Biochemist: The target is the PRC barrel domain of ribosome maturation factor RimM from Magnetococcus marinus: GVDGIWADLIGCQVVEVDGTELGRVVEMMATGANDVLIVRGGPEGEKLLPYIEEVVVELDLDRQIIKVKLMEGM

The starting minibinder has 85 residues: MLTEAERERLRRIGEGTYRLMRYLARRARRELAAARGDPERLAEIRAQAESNHRSLLAMFRQFTRDFPPEAVAEPEERLRAVLRE

The predicted pose of the binder on its target:
Amino acid sequence: GVDGIWADLIGCQVVEVDGTELGRVVEMMATGANDVLIVRGGPEGEKLLPYIEEVVVELDLDRQIIKVKLMEGM
Amino acid sequence: MLTEAERERLRRIGEGTYRLMRYLARRARRELAAARGDPERLAEIRAQAESNHRSLLAMFRQFTRDFPPEAVAEPEERLRAVLRE
């Protein structure tokens, strides 16, 4: 279920593929189509990122790092 | 013509996005109330709420881009209206 993976994602550092640090995951929310990572603490403030394979390109739970590829409008 | 599965998927995306937008709008209203008398904080909260709304609208458009425009027009307008309160 989503509850187990959501707990593992909270606190993970979020980094864009170009190396830009976006902040850390503080919350997960659902839209009915996909989950959304709520990311805070980066230079652009709070960011909302869809938790989908097109955006989340690497997930390292042992190091608590999520690598993302931002799409237009994110 | 949309299949039954496609219609249900569009409905779920629209309703889910709307609920999250409404949640974030309520959060922003509470933050604004708590920041009364702090104009820099008020501006930051408003800018963040606008940024969040733009992000969710972009997600909706991305995930529904293969649907016919006439099918998404009403759900999209509903989402745009959330910021008008």
């Amino acid at each position: 279920g989503v509850d187990g993976i959501w707990a593992d994602l909270i606190g993970c550092q979020v980094v864009e593929v170009d190396g830009t640090e976006l902040g850390r995951v503080v919350e997960m929310m659902a839209t009915g189509a996909n989950d959304v990572l709520i990311v805070r603490g980066g230079p652009e403030g709070e960011k909302l990122l869809p938790y989908i394979e097109e955006v989340v390109v690497e997930l390292d739970l042992d190091r608590q790092i999520i690598k993302v590829k931002l799409m237009e409008g994110m | 013509m949309l299949t039954e599965a496609e219609r249900e998927r569009l409905r779920r995306i629209g309703e889910g996005t709307y609920r999250l937008m409404r949640y974030l709008a309520r959060r922003a209203r509470r933050e604004l109330a708590a920041a009364r008398g702090d104009p820099e904080r008020l501006a930051e909260i408003r800018a963040q709420a606008e940024s969040n709304h733009r992000s969710l609208l972009a997600m909706f458009r991305q995930f529904t881009r293969d649907f016919p425009p006439e099918a998404v027009a009403e759900p999209e307008e509903r989402l745009r209206a959330v910021l008008r309160e």

Where does it sit?

Structural biologist: Its first two helices cover target strands bearing hydrophobic Met29, Val36, Leu48 and Pro50. Nearby lie the target's Thr31–Asn34 loop and charged Glu27, Arg40 and Glu46. All structures and binding changes here are computed, with no confirming measurements.

Biochemist: What does R36E/L83M do?

Structural biologist: It is predicted to leave binding about unchanged. Binder positions 36, in a loop, and 83, in helix 3, make no stable target contact before or after. The start remains the working design.

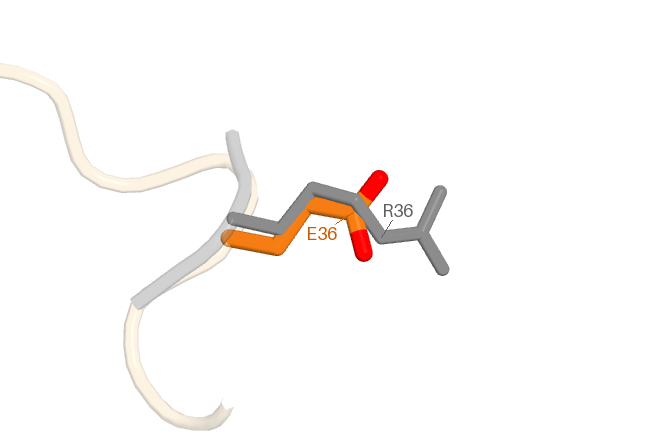
R36E, with no target residue near enough to draw; close-ups show old side chains in gray, new ones in orange and target residues in blue. These views use one predicted model apiece and draw its polar contacts as dashes; the discussion ignores those that don't recur across predictions.

Biochemist: And L20W/R27Y, in helix 1?

Structural biologist: It is predicted to weaken binding and is dropped. Binder Leu20 rests against target Met29 and Val36, while Arg27 forms a salt bridge with target Glu46. Crowding or the lost charge could be responsible, but the variant cannot be placed reliably.

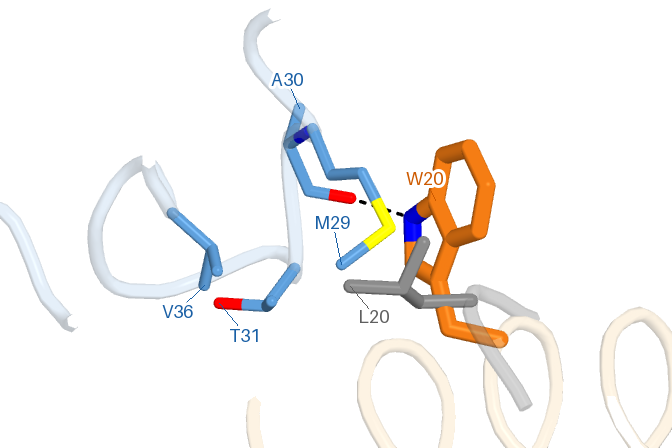
L20W beside target Met29, Ala30, Thr31 and Val36.

Biochemist: What about L20A?

Structural biologist: That is predicted to boost binding and enters the working design. Ala20 gives up target Val36 but still touches Met29, which now meets binder Leu24 and Leu56 instead of Tyr23. A smaller side chain may let that methionine settle between the helices.

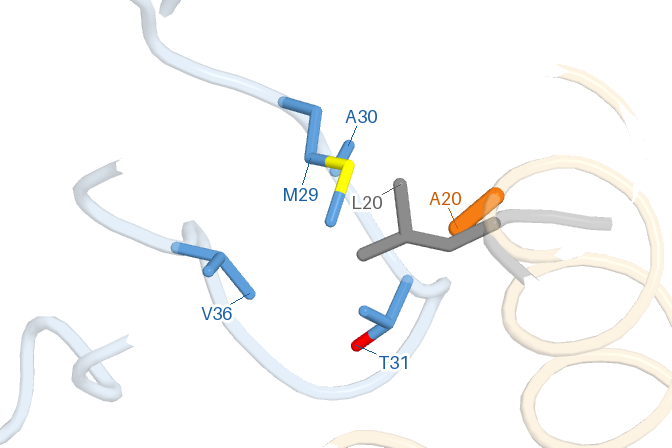
L20A beside target Met29, Ala30, Thr31 and Val36.

Biochemist: How does I13Y/A20T fare?

Structural biologist: The calculation disfavors it, so neither substitution stays. Where binder Ile13 touches target Ala33, Tyr13 spreads along the loop and hydrogen-bonds to Asn34. Binder Thr20 adds a bond to the target's Ala30 backbone. Binder Leu56 loses Met29, however, and the new bonds may not repay the cost of burying polar groups.

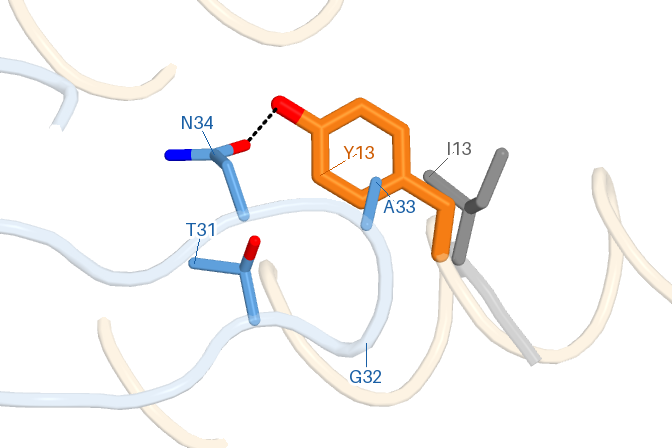
I13Y with target Thr31, Gly32, Ala33 and Asn34.

Biochemist: And Y23L?

Structural biologist: It is predicted to diminish binding, so Tyr23 stays. The tyrosine leans against target Glu27 and hydrogen-bonds to it. Leucine, shorter and lacking a hydroxyl, finds no lasting partner, which probably explains the loss.

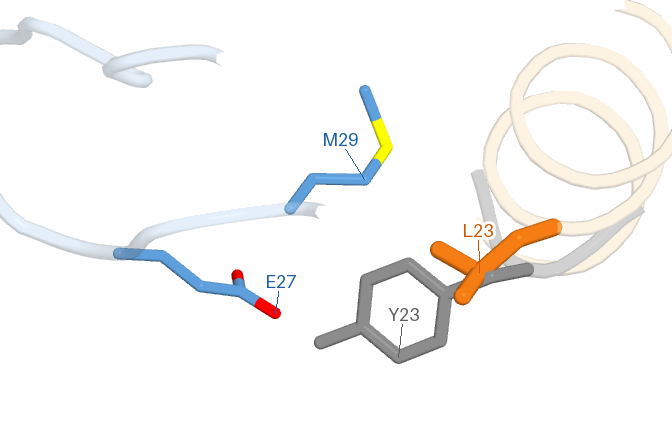
Y23L with target Glu27 and Met29.

Biochemist: What happens with M59I/F63N, in helix 2?

Structural biologist: The pair is computed to be favorable and is carried forward. Ile59 keeps target Val36 and Pro50 but loses Leu48 and Leu49. Asn63 gives up phenylalanine's contact with target Ile52, keeps Ala33 and hydrogen-bonds to Asn34. A small amide plausibly suits that polar loop residue, though neither substitution is assessed alone.

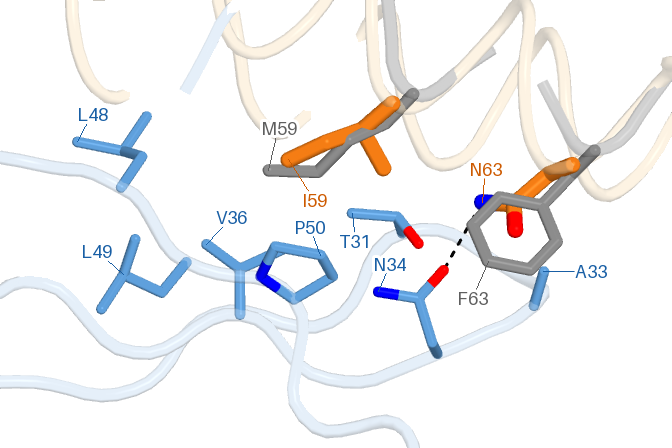
M59I/F63N with target residues including Ala33, Asn34, Val36, Leu48 and Pro50.

Biochemist: And N52Y/I59T?

Structural biologist: It is predicted to weaken binding greatly and is set aside. Tyr52 retains asparagine's hydrogen bond to target Glu46 and adds Ile38, but the more polar Thr59 loses target Val36. Binder Ala20 and Tyr23 also part from target Met29 and Glu27, suggesting a disturbance that reaches helix 1.

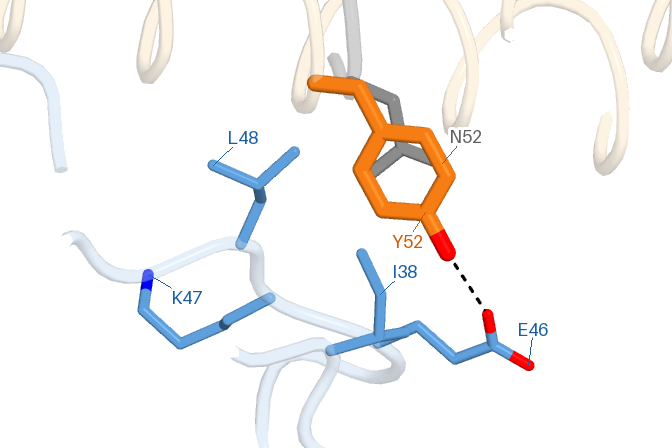
N52Y with target Ile38, Glu46, Lys47 and Leu48.

Biochemist: What about L24W/Q48K?

Structural biologist: The calculation strongly disfavors it, and both are dropped. Binder Leu24 touches target Met29, and binder Gln48 hydrogen-bonds to the target's Glu46 backbone. Tryptophan could crowd the first contact and lysine disrupt the second, but there is no dependable model of this complex.

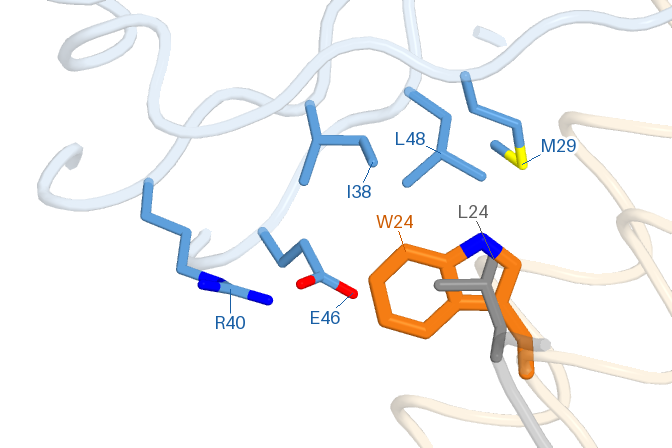
L24W with target Met29, Ile38, Arg40, Glu46 and Leu48.

Biochemist: How does A58S/I59M compare?

Structural biologist: It is predicted to strengthen binding and becomes the working design. Restored Met59 regains target Leu48 alongside Val36 and Pro50, and binder Thr17 gains a hydrogen bond to the target's Thr31 backbone. Ala58 only grazes the target, and Ser58 has no stable contact. Methionine's reach seems the likelier cause, though serine may contribute.

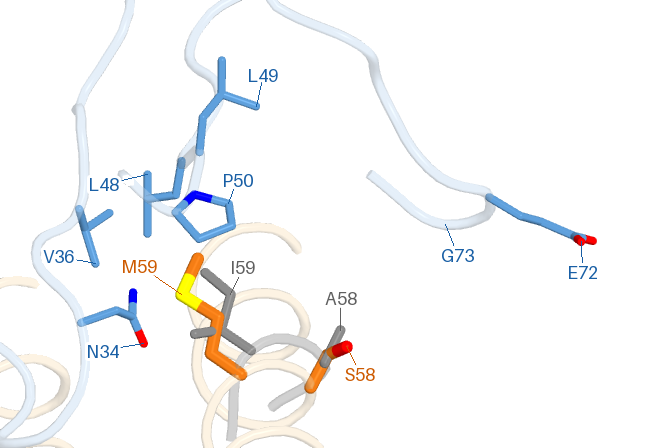
A58S/I59M with target residues including Val36, Leu48, Pro50, Glu72 and Gly73.

Biochemist: And G16H/Q48N?

Structural biologist: It is computed to be highly unfavorable and is not kept. His16 presses on target Thr31 and Gly32, which glycine merely skims, and binder Thr17 loses its backbone-to-backbone bond with Thr31. The shorter Asn48 loses the bond to the target's Glu46 backbone. Either loss could matter.

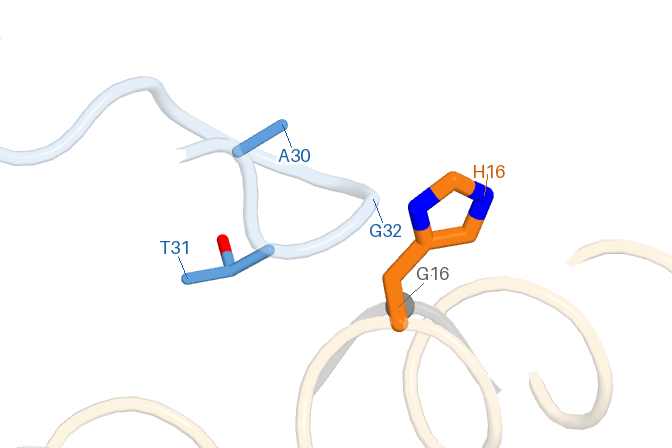
G16H beside target Ala30, Thr31 and Gly32.

Biochemist: What does I13R/G16L do?

Structural biologist: It is predicted to diminish binding sharply, so the working design stands. Binder Ile13 and Gly16 face the target's loop around Gly32 and Ala33. Added charge and bulk may fit poorly there, but the variant's placement is too uncertain to tell.

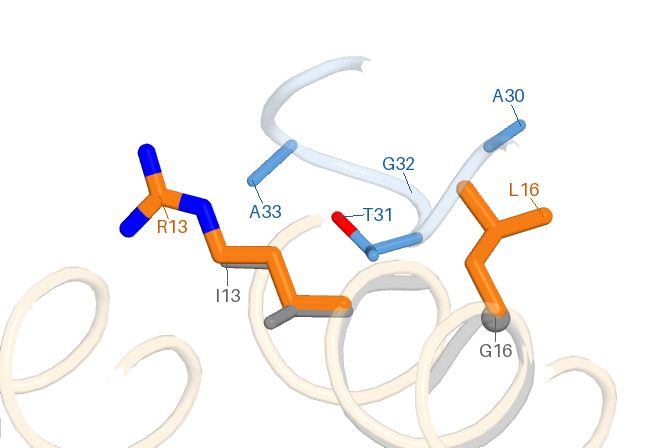
I13R/G16L laid onto the earlier design's pose, with target Ala30, Thr31, Gly32 and Ala33.

Biochemist: And A20Y/L24Y?

Structural biologist: That design is strongly disfavored by the calculation and is dropped. Both tyrosines keep target Met29 and add contacts, including a Tyr20 bond to the target's Ala30 backbone. Yet binder Thr17 and Tyr23 lose their hydrogen bonds to target Thr31 and Glu27, as though the rings prop helix 1 away.

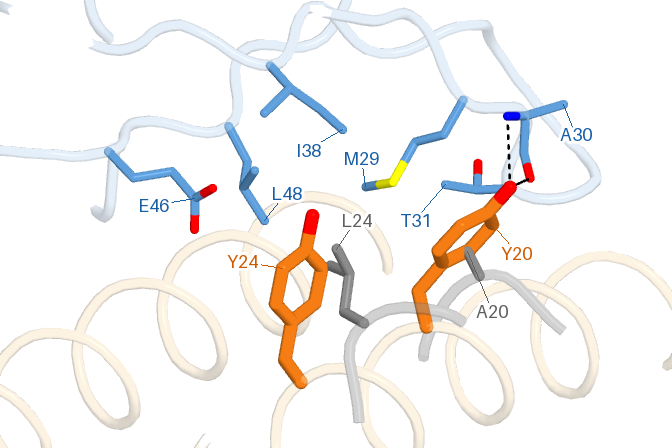
A20Y/L24Y with target residues including Met29, Ala30, Thr31 and Leu48.

Biochemist: What about N63Y?

Structural biologist: It is predicted to weaken binding, so Asn63 stays. Tyrosine still touches target Ala33 and hydrogen-bonds to Asn34, even adding packing there. The contacts do not explain the result.

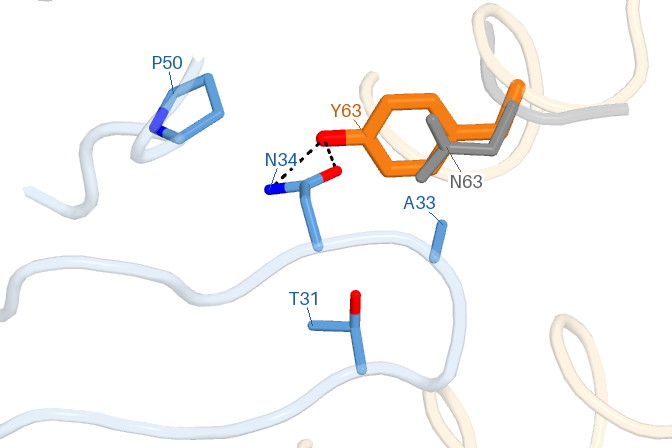
N63Y with target Thr31, Ala33, Asn34 and Pro50.

Biochemist: How does Y23R fare?

Structural biologist: It is computed to be roughly neutral, and Tyr23 is retained. Arginine trades tyrosine's hydrogen bond and packing for a salt bridge with target Glu27. Given the leucine result, a polar partner for that glutamate seems to matter more than a ring.

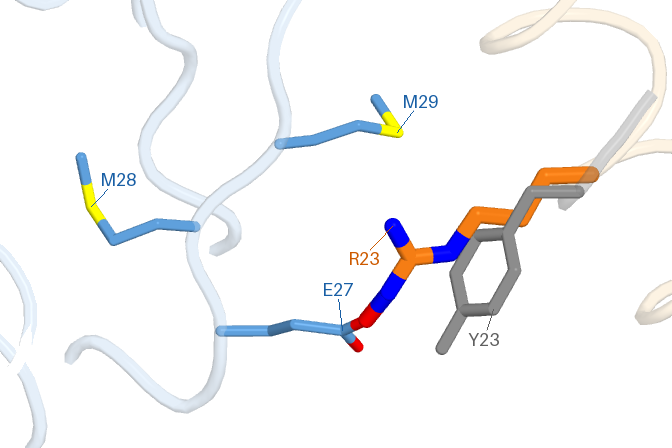
Y23R with target Glu27, Met28 and Met29.

Biochemist: And T17K, in helix 1?

Structural biologist: It is computed to be unfavorable and is left out. Lysine preserves both bonds to the target's Thr31 backbone and adds packing and another hydrogen bond with that residue. These contacts give no clear reason, though partly burying a charge might be costly.

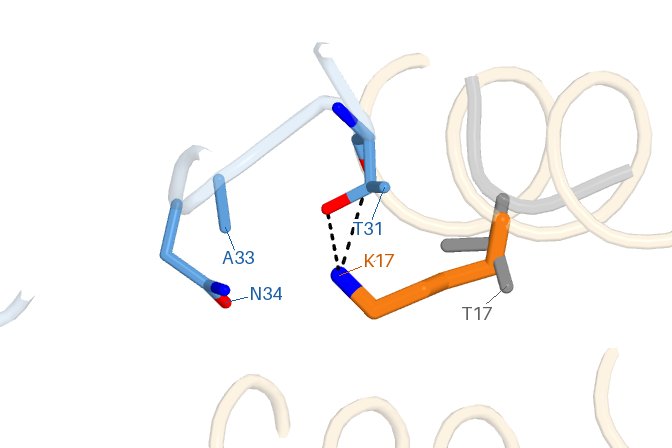
T17K with target Thr31, Ala33 and Asn34.

Biochemist: What about T17F?

Structural biologist: Predicted binding is about the same, so Thr17 stays. Phenylalanine keeps the backbone-to-backbone bond with target Thr31. Its packing there may offset losing threonine's side-chain bond and binder Ala20's contact with target Met29.

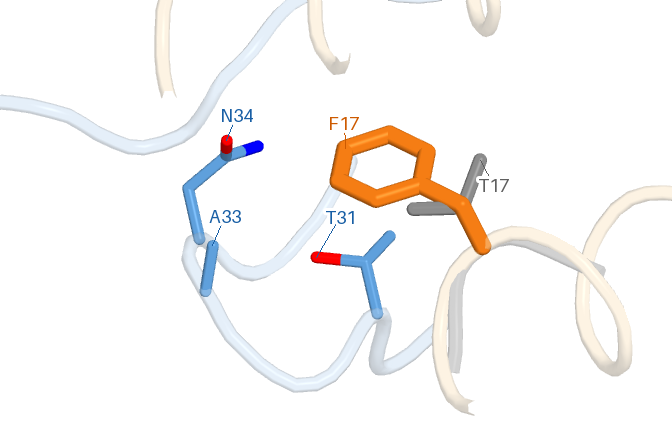
T17F with target Thr31, Ala33 and Asn34.

Biochemist: And T17Y/N63Y?

Structural biologist: The pair is predicted to diminish binding greatly and is dropped. Tyr17 loses both bonds to the target's Thr31 backbone and bonds to Asn34 instead. Tyr63 lies against target Ala33, Asn34 and Ile52 without asparagine's hydrogen bond. N63Y alone is less unfavorable, so the lost grip on Thr31 probably adds to the cost.

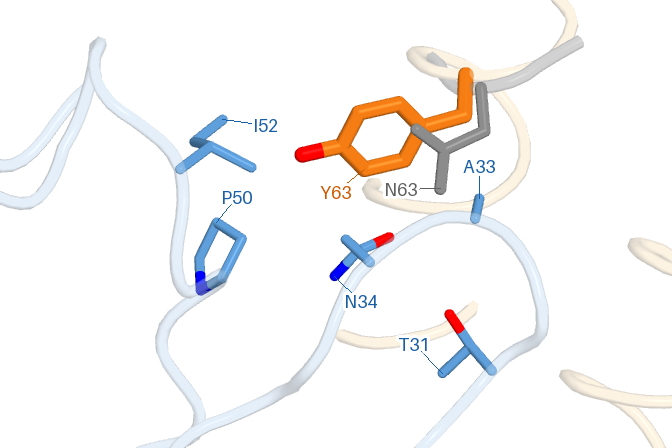
N63Y with target Thr31, Ala33, Asn34, Pro50 and Ile52.

Biochemist: Which design comes out best overall?

Structural biologist: The one carrying L20A/A58S/F63N, strongly favored over the start and with a confidently predicted interface: MLTEAERERLRRIGEGTYRAMRYLARRARRELAAARGDPERLAEIRAQAESNHRSLLSMFRQNTRDFPPEAVAEPEERLRAVLRE

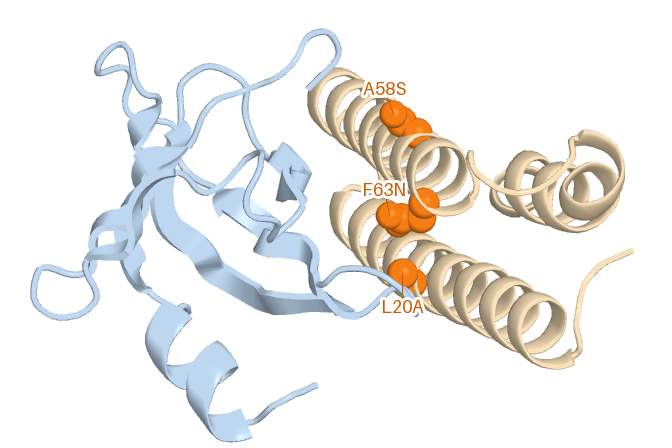
The final complex, with the target pale blue, the binder pale orange and side chains differing from the start as orange spheres.

Biochemist: So what does this target want from a binder?

Structural biologist: The predictions favor a snug hydrophobic center. Small Ala20, with binder Leu24 and Leu56, accommodates target Met29, while the binder's long, flexible Met59 spans target Val36, Leu48 and Pro50.

Around that center they favor well-placed polar partners: tyrosine or arginine at binder position 23 for target Glu27, with binder Arg27, Gln48 and Asn52 retained around target Glu46. Along the target's loop, Ala33 meets the binder's hydrophobic Ile13, Thr31 pairs with the backbone at position 17, and Asn34 takes the compact amide of Asn63.

They argue against leucine at binder position 23, lysine at 17 and tyrosine at 63. Bulk at 16, 20, 24 and 52 also looks risky, although that evidence comes mostly from paired substitutions. Above all, they disfavor extra contacts gained at the expense of the hydrogen bonds to target Glu27 and the Thr31 backbone.